Designing a nanobody against a Hibiscus Pol polyprotein

The starting design is a 125-residue nanobody that sits with all three CDR loops against a mostly helical patch of its target, a sequence from the retrovirus-related Pol polyprotein of transposon TNT 1-94 in Hibiscus trionum. All structures and effects on binding described here are computed by a prediction model, and none was measured in a laboratory.

Target sequence: MKTKFEGIARVKRPTLQALRRDFEILKMKTSETIIEYFARVMSTSNKMRSNGEQMKDVTIVEKILRMLTEKFNYVVVSIEESKDIDALTIDGLQSSLIVHERKFHKL

Starting nanobody: QVQLVESGGGVVQPGRSLRLSCAASGSISNISIMGWYRQAPGKQRELVASIRFWVGEINYADSVKGRFTISRDNSKNTMYLQMNSLKPEDTAVYYCYARQLVAIGSNRPRFEDYWGQGTQVTVSS

Backbone model:
Amino acid sequence: MKTKFEGIARVKRPTLQALRRDFEILKMKTSETIIEYFARVMSTSNKMRSNGEQMKDVTIVEKILRMLTEKFNYVVVSIEESKDIDALTIDGLQSSLIVHERKFHKL
Amino acid sequence: QVQLVESGGGVVQPGRSLRLSCAASGSISNISIMGWYRQAPGKQRELVASIRFWVGEINYADSVKGRFTISRDNSKNTMYLQMNSLKPEDTAVYYCYARQLVAIGSNRPRFEDYWGQGTQVTVSS
């Protein structure tokens, strides 16, 4: 279980079980932007995939939608009612949520 | 891939109560919505009550507010509709409904809708 950069990677190989726990507890923090939130979700998801987890996009999308802060509840309901399949891709979801986030902050 | 089985319908007098049950089985992960719809003869199917699990929101049709209560027993994967103070206007076939996020094709998320077969509720003297 050695890496090519053993001296650099001394705190680096979380087990898949630890990564699964990290994914389970992920939720959007109150001060976090959508970009920051997606970055954390994808970082954990990509590490899980690199460690052999067959992580489907549906699992990632469900996690994101379930664990947004409640100021996005209207957007989640709107997505649940939508027939727009493209809005359910990870990139499409991020784009939609950024648009709604900017509306919260417009002057 | 979700199977919904309703029970608890019947014939009752006005002012009485019934409790409907909907047992969910199969691949039940990622269900975002469960609810009850009803359809009276000659009318369109209408929402009675729903639970949105992701946002924690419960909704009722105005005609049943204060009389009906939707709830879920997670240990049994069963949803309930407690129907109190029943009126003749509540006579209908009641359908259990679920909306699930599934993968389509190679990896594309999509919502799918599932319906039970319905249970008759008749409120008459």

Residues are numbered sequentially along each chain, without an antibody numbering scheme. In CDR1, the nanobody's Ser32 and Ile33 meet target Glu80. In CDR2, Arg52 forms salt bridges with target Glu80 and Glu81, while Trp54 lies across the helical surface. CDR3 sets Leu101, Ala103, Pro109 and Phe111 against a hydrophobic area that includes target Val58, Val61, Ile79 and Leu88. Each variant is made from the best design so far and compared with it.

What does Val102Ile in CDR3 do? It comes out far behind in the prediction. Val102 only grazes target Val58, and isoleucine adds just one carbon, yet the model can no longer place the nanobody with confidence. So slight a contact does not explain so large an effect.

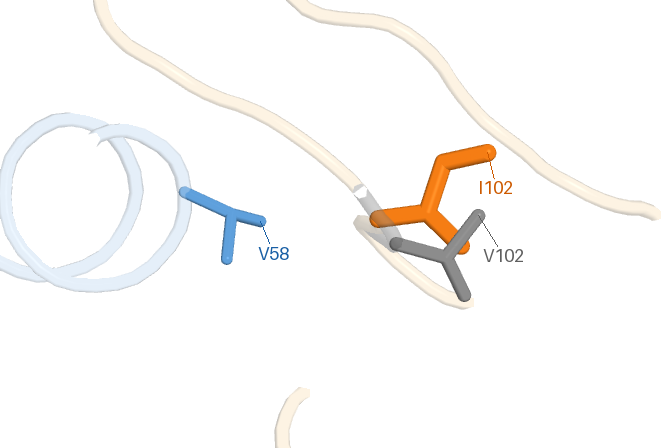
Val102Ile is overlaid on the earlier pose beside target Val58, with the old side chain gray, the new one orange and the target blue. Throughout, dashed lines are the polar contacts of just the one model drawn; some don't hold up in repeat predictions, and the text doesn't count them.

How do Ile33Lys, Glu57Asn and Asn107Gly fare together? This variant falls far behind in the prediction, with no reliable pose. Beforehand, the nanobody's Ile33 rests on target Glu80, its Glu57 brushes target Val77, and its Asn107 lies against target Lys56 and hydrogen-bonds to target Asp57. Glycine has no side chain for such contacts, but the loss cannot be assigned to any one of the three mutations.

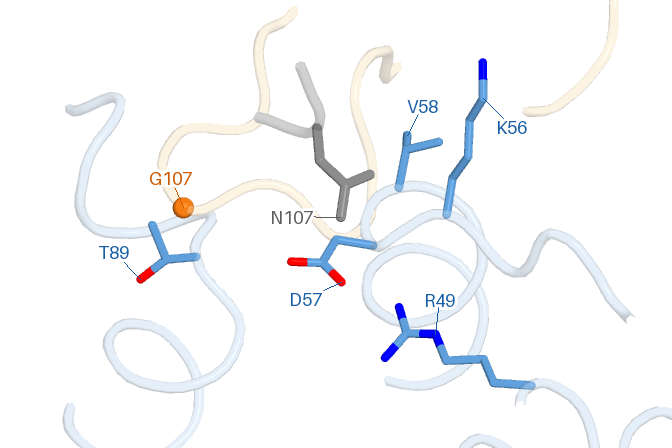
Asn107Gly is overlaid on the earlier pose near target Lys56, Asp57 and Val58.

What follows from Ala103Gly in CDR3? The prediction puts it behind. The alanine methyl group rests on target Val58, which glycine hardly reaches. Nearby contacts shift too: the nanobody's Leu101 loses target Val61 and its Pro109 loses target Val58, although its Ile104 gains target Asp57. The methyl group may both cover a hydrophobic spot and steady the loop.

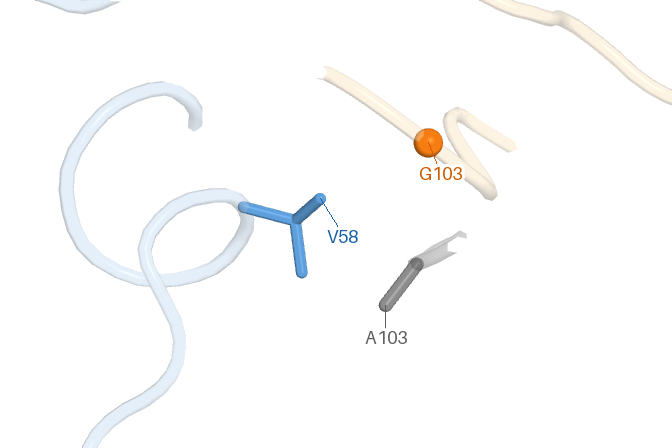
Ala103Gly is shown beside target Val58.

What happens with Trp54Asp in CDR2? It lands far behind in the prediction. Tryptophan spans target Glu62, Leu65, Arg66, Val76 and Glu80. With aspartate the nanobody adopts a different pose, in which the new residue only skims target Lys71, Tyr74 and Phe104. A small acid probably cannot replace a broad ring, particularly between two glutamates.

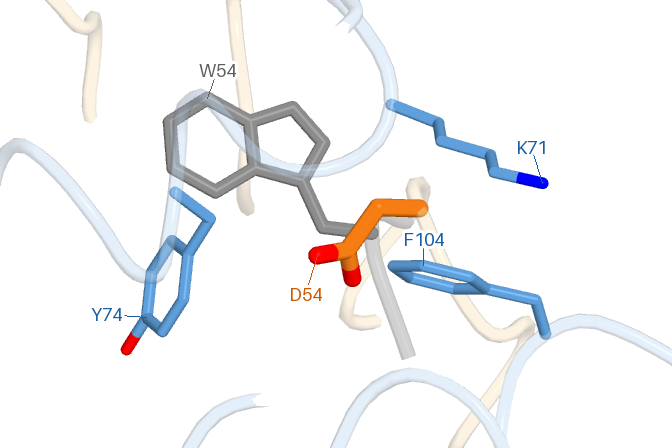
Trp54Asp is shown near target Lys71, Tyr74 and Phe104, with the old nanobody overlaid on the new pose.

Where does Asn107Lys leave the design? It comes out far behind in the prediction. Asparagine hydrogen-bonds to target Asp57, including its backbone, whereas the lysine variant has no dependable placement. Lysine might seem suited to a neighboring acid, but in this version of the loop the geometry of the short amide may count for more than charge.

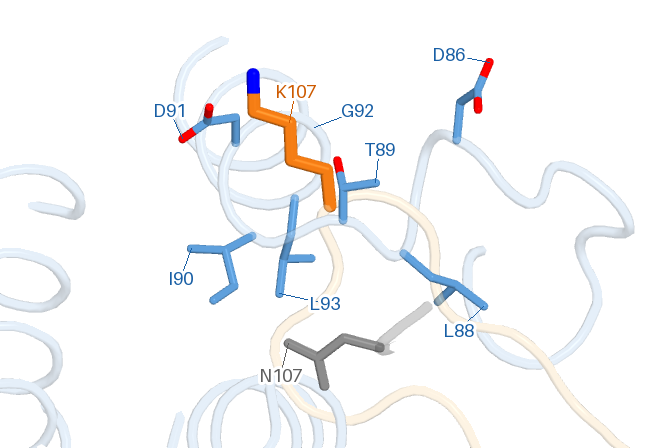
Asn107Lys is overlaid on the earlier pose near target Asp86, Leu88, Thr89 and Asp91.

What is the effect of Ser32Asp in CDR1? The variant ends up far behind in the prediction. Serine hydrogen-bonds to target Glu80, and with aspartate the model finds no convincing pose. A likely reason is that a hydrogen-bond donor has become a negative charge facing another negative charge.

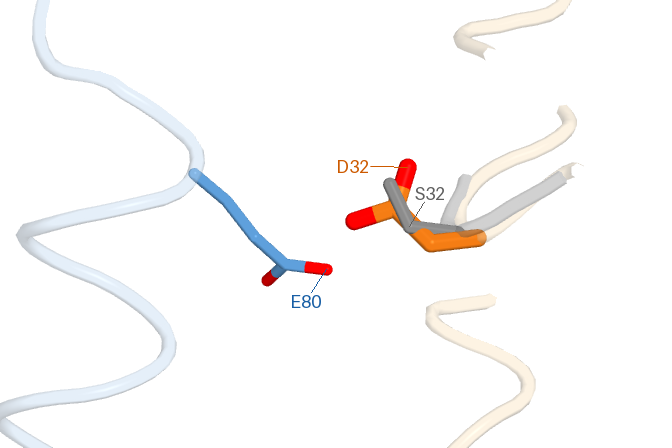
Ser32Asp is overlaid on the earlier pose beside target Glu80.

How does the design respond to Arg52Ile? The prediction places it far behind. Arginine lies against target Val77 and pairs with both Glu80 and Glu81. Isoleucine could offer hydrophobic contact but neither salt bridge, which plausibly explains why the pose becomes uncertain.

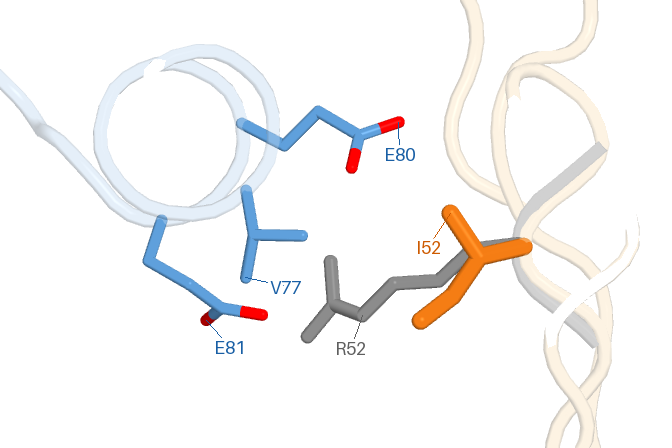
Arg52Ile is overlaid on the earlier pose with target Val77, Glu80 and Glu81.

What comes of combining Ile33Arg, Val55Ile and Leu101Arg? Together they come out far behind in the prediction, without a trustworthy pose. Originally Ile33 touches target Glu80, Val55 covers target Asn73, Val76 and Val77, and Leu101 sits among target Val58, Val61 and Glu62. Pressing a charged arginine against the valines around Leu101 could be costly, though either of the other mutations may contribute.

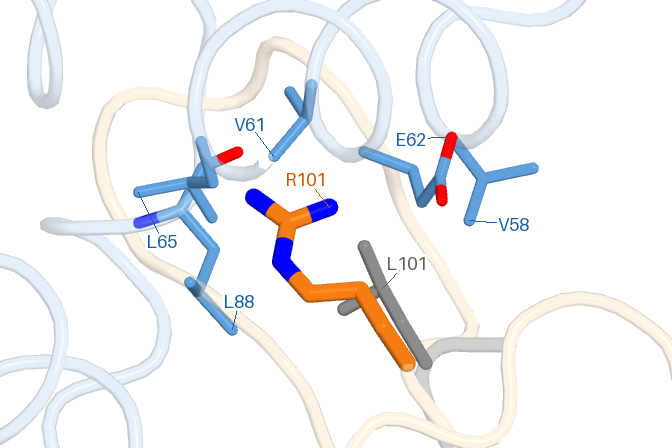
Leu101Arg is overlaid on the earlier pose among target Val58, Val61, Glu62, Leu65 and Leu88.

What about Arg52Asn, Val102Tyr and Pro109Val at once? This combination is far behind in the prediction and cannot be placed reliably. It removes the arginine that pairs with target Glu80 and Glu81, enlarges a residue beside target Val58, and replaces the proline resting on target Asp57, Val58, Val61 and Leu88. Nanobody positions 52 and 102 have each proved sensitive alone, so the result says little about Pro109Val itself.

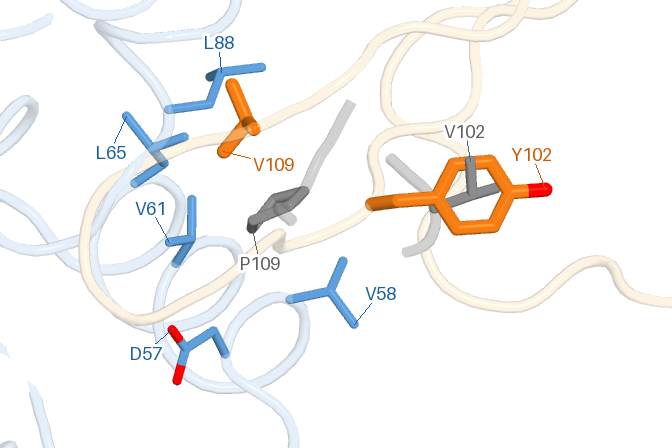
Pro109Val and Val102Tyr are overlaid on the earlier pose near target Asp57, Val58, Val61 and Leu88.

How does Leu101Glu fare? It too comes out far behind in the prediction, and the starting nanobody remains the best design so far. Leucine fits against target Val58, Val61 and Glu62, while glutamate yields no settled pose. An acid is probably ill suited both to the two valines and to the like charge beside them.

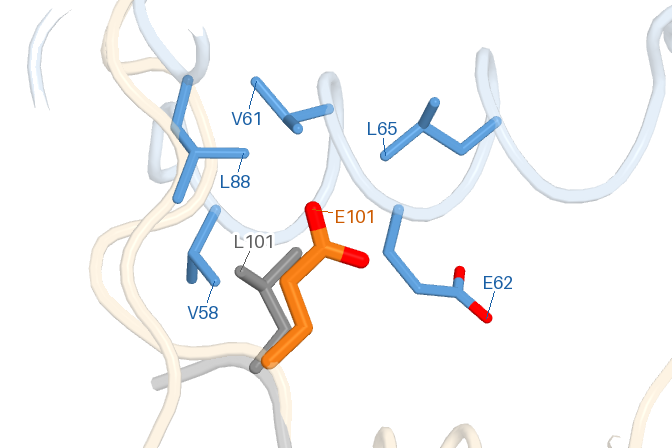
Leu101Glu is overlaid on the earlier pose among target Val58, Val61, Glu62, Leu65 and Leu88.

What does Glu57Tyr in CDR2 do? It comes out ahead in the prediction and becomes the best design so far. Where glutamate hardly reaches target Val77, tyrosine rests against both Val77 and Asn73. The nanobody's Arg52 also gains close contact with target Glu81. The ring seems to cover unused surface, and removing a negative charge near an acidic patch may help as well.

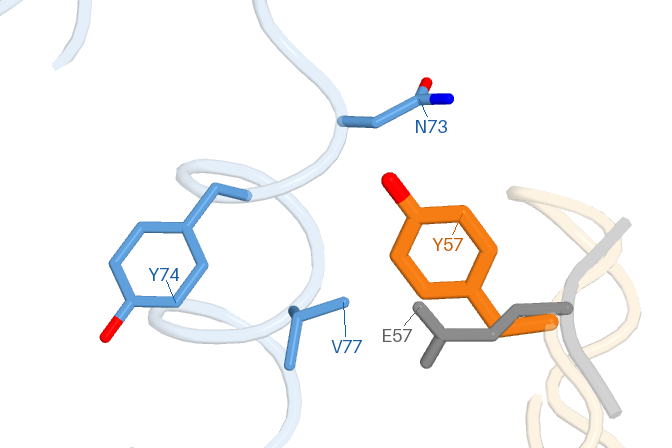
Glu57Tyr is shown with target Asn73, Tyr74 and Val77.

What happens when Pro109Val alone is added to that design? The prediction puts it ahead, so it is carried forward with Tyr57. Proline here contacts target Asp57, Val58 and Val61. Valine keeps the latter two, adds target Leu88, and makes a backbone-to-backbone hydrogen bond with that leucine. Unlike proline, valine has a backbone NH to donate, which may account for the gain.

Elsewhere, the nanobody's Asn30 gains a hydrogen bond to target Glu62 and its Arg108 settles against target Ala87, while its Trp54 loses contact with target Glu80. Pro109Val was also part of an earlier triple variant that fell far behind, so a combined result can hide a useful mutation.

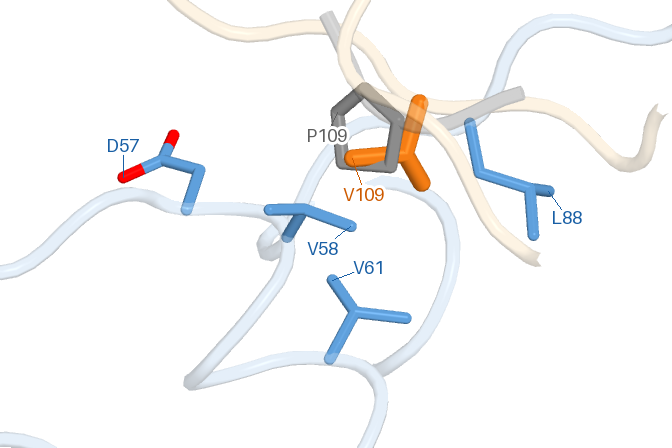
Pro109Val is shown with target Asp57, Val58, Val61 and Leu88.

How do Asn30His, Arg99Lys and Asn107Arg fare together? They come out ahead in the prediction, and all three join the best design so far. His30 keeps asparagine's hydrogen bond and contact with target Glu62 and extends to target Val58 and Thr59. Arg99 hydrogen-bonds to the backbone of target Glu80 and Ser82, whereas Lys99 keeps only the Glu80 bond and also lies against that residue.

By this stage the nanobody's Asn107 only grazes target Asp57, Leu88 and Thr89, as does the arginine replacing it. With the earlier hydrogen bonds already gone, a long basic residue may cost less than it did in Asn107Lys. The wider reach of histidine is a plausible source of the gain, but no variant isolates it.

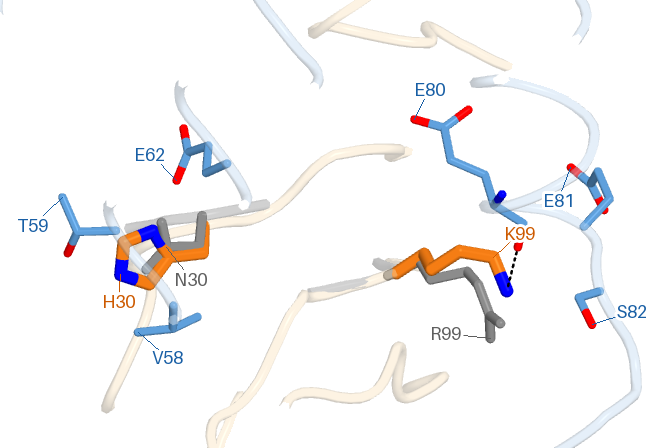
Asn30His and Arg99Lys are shown with target Val58, Thr59, Glu62, Glu80 and Ser82.

Where does Val109Leu leave things? It comes out about level in the prediction, so valine stays. Leucine retains the contacts with target Val58, Val61 and Leu88, along with the backbone hydrogen bond, and also reaches target Asp57. What the two residues share appears to matter more than the extra bulk.

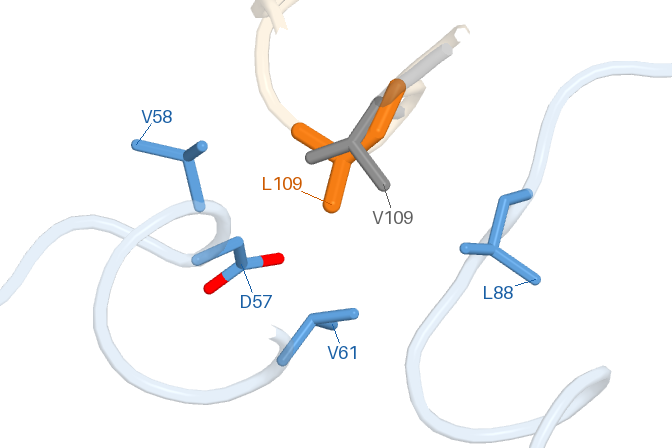
Val109Leu is shown with target Asp57, Val58, Val61 and Leu88.

What follows from Ser32Thr? The prediction is about even, and serine is kept. In the best design so far, serine only brushes target Glu80, while threonine rests on it and forms a hydrogen bond. An added bond in a model need not improve the design, and either small hydroxyl residue seems acceptable here.

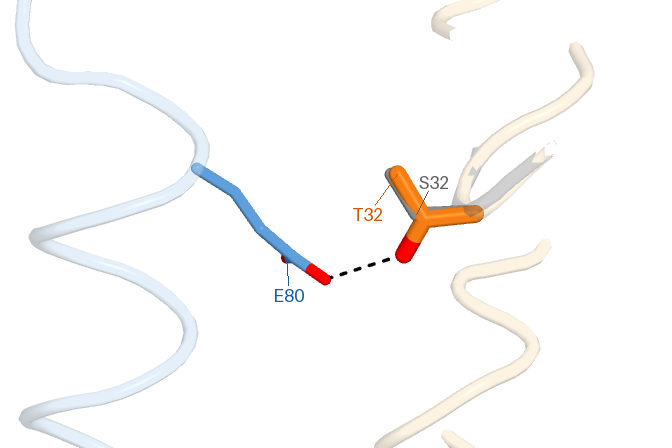
Ser32Thr is shown beside target Glu80.

What is the effect of Phe53Tyr in CDR2? The variant finishes roughly level in the prediction and is not adopted. Neither ring makes a lasting contact with the target, so the added hydroxyl presumably has little to act on.

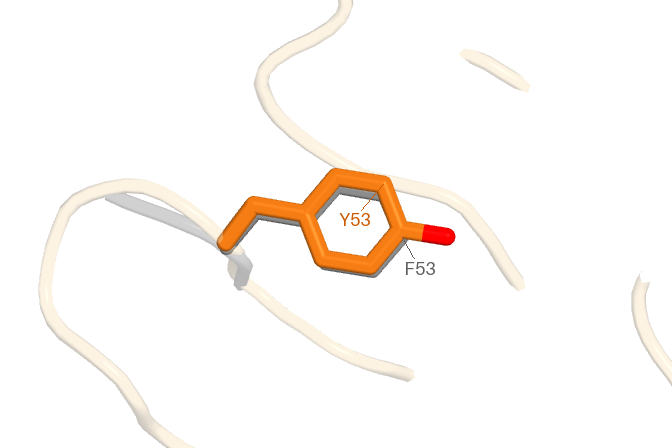
Phe53Tyr is shown with no target residue close enough to draw.

How does the design respond to Arg107Tyr? It comes out about the same in the prediction, and arginine remains. Both side chains only skim target Asp57, Leu88 and Thr89. That such different residues fare alike suggests this position now contributes little.

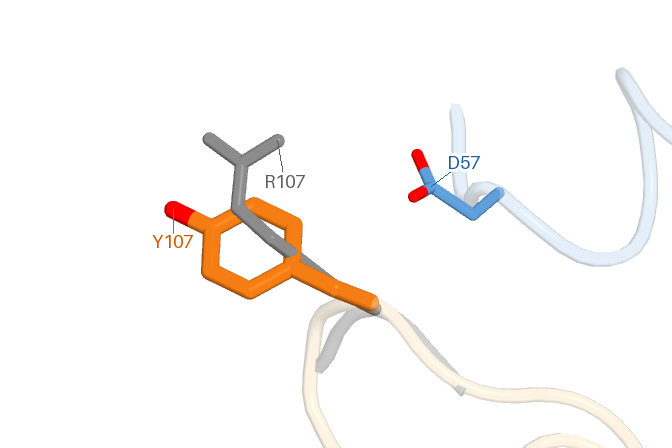
Arg107Tyr is shown near target Asp57.

The best design overall carries Asn30His, Glu57Tyr, Arg99Lys, Asn107Arg and Pro109Val. It comes out far ahead of the starting nanobody in the prediction, and its interface is modelled with confidence.

Final nanobody: QVQLVESGGGVVQPGRSLRLSCAASGSISHISIMGWYRQAPGKQRELVASIRFWVGYINYADSVKGRFTISRDNSKNTMYLQMNSLKPEDTAVYYCYAKQLVAIGSRRVRFEDYWGQGTQVTVSS

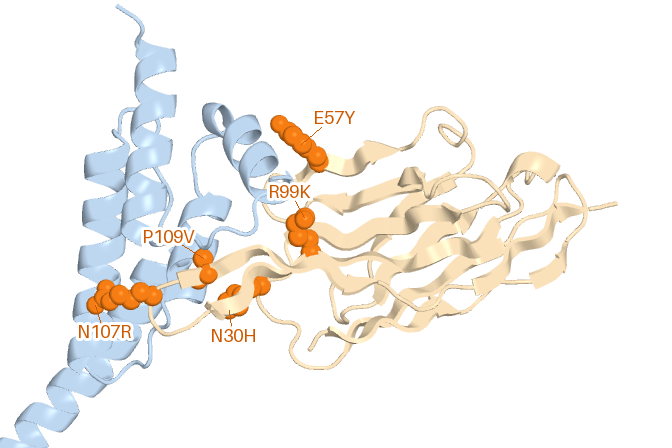
The whole final complex is shown with the target pale blue, the nanobody pale orange and the side chains that differ from the start as orange spheres.

Against this target, the predictions favor a binder that covers the hydrophobic patch and complements the acids beside it. In CDR3, that means Leu101 and Ala103 against target Val58, with valine or leucine at position 109 to touch target Val58, Val61 and Leu88 and bond to the Leu88 backbone. In CDR2, they favor a positive Arg52 facing target Glu80 and Glu81, the broad ring of Trp54 across target Glu62, Leu65 and Arg66, and Tyr57 over target Asn73 and Val77. A small hydroxyl residue suits nanobody position 32. The nanobody's His30 and Lys99 are supported only as part of a group, and its Ile33, Val55, Arg108 and Phe111 make contacts that are never tested singly.

The predictions disfavor acids at nanobody positions 32, 54 and 101, loss of the arginine at 52, and glycine at 103. They also counsel care at position 102, where even isoleucine falls far behind for no evident reason, and at position 107 while its asparagine still hydrogen-bonds to the target.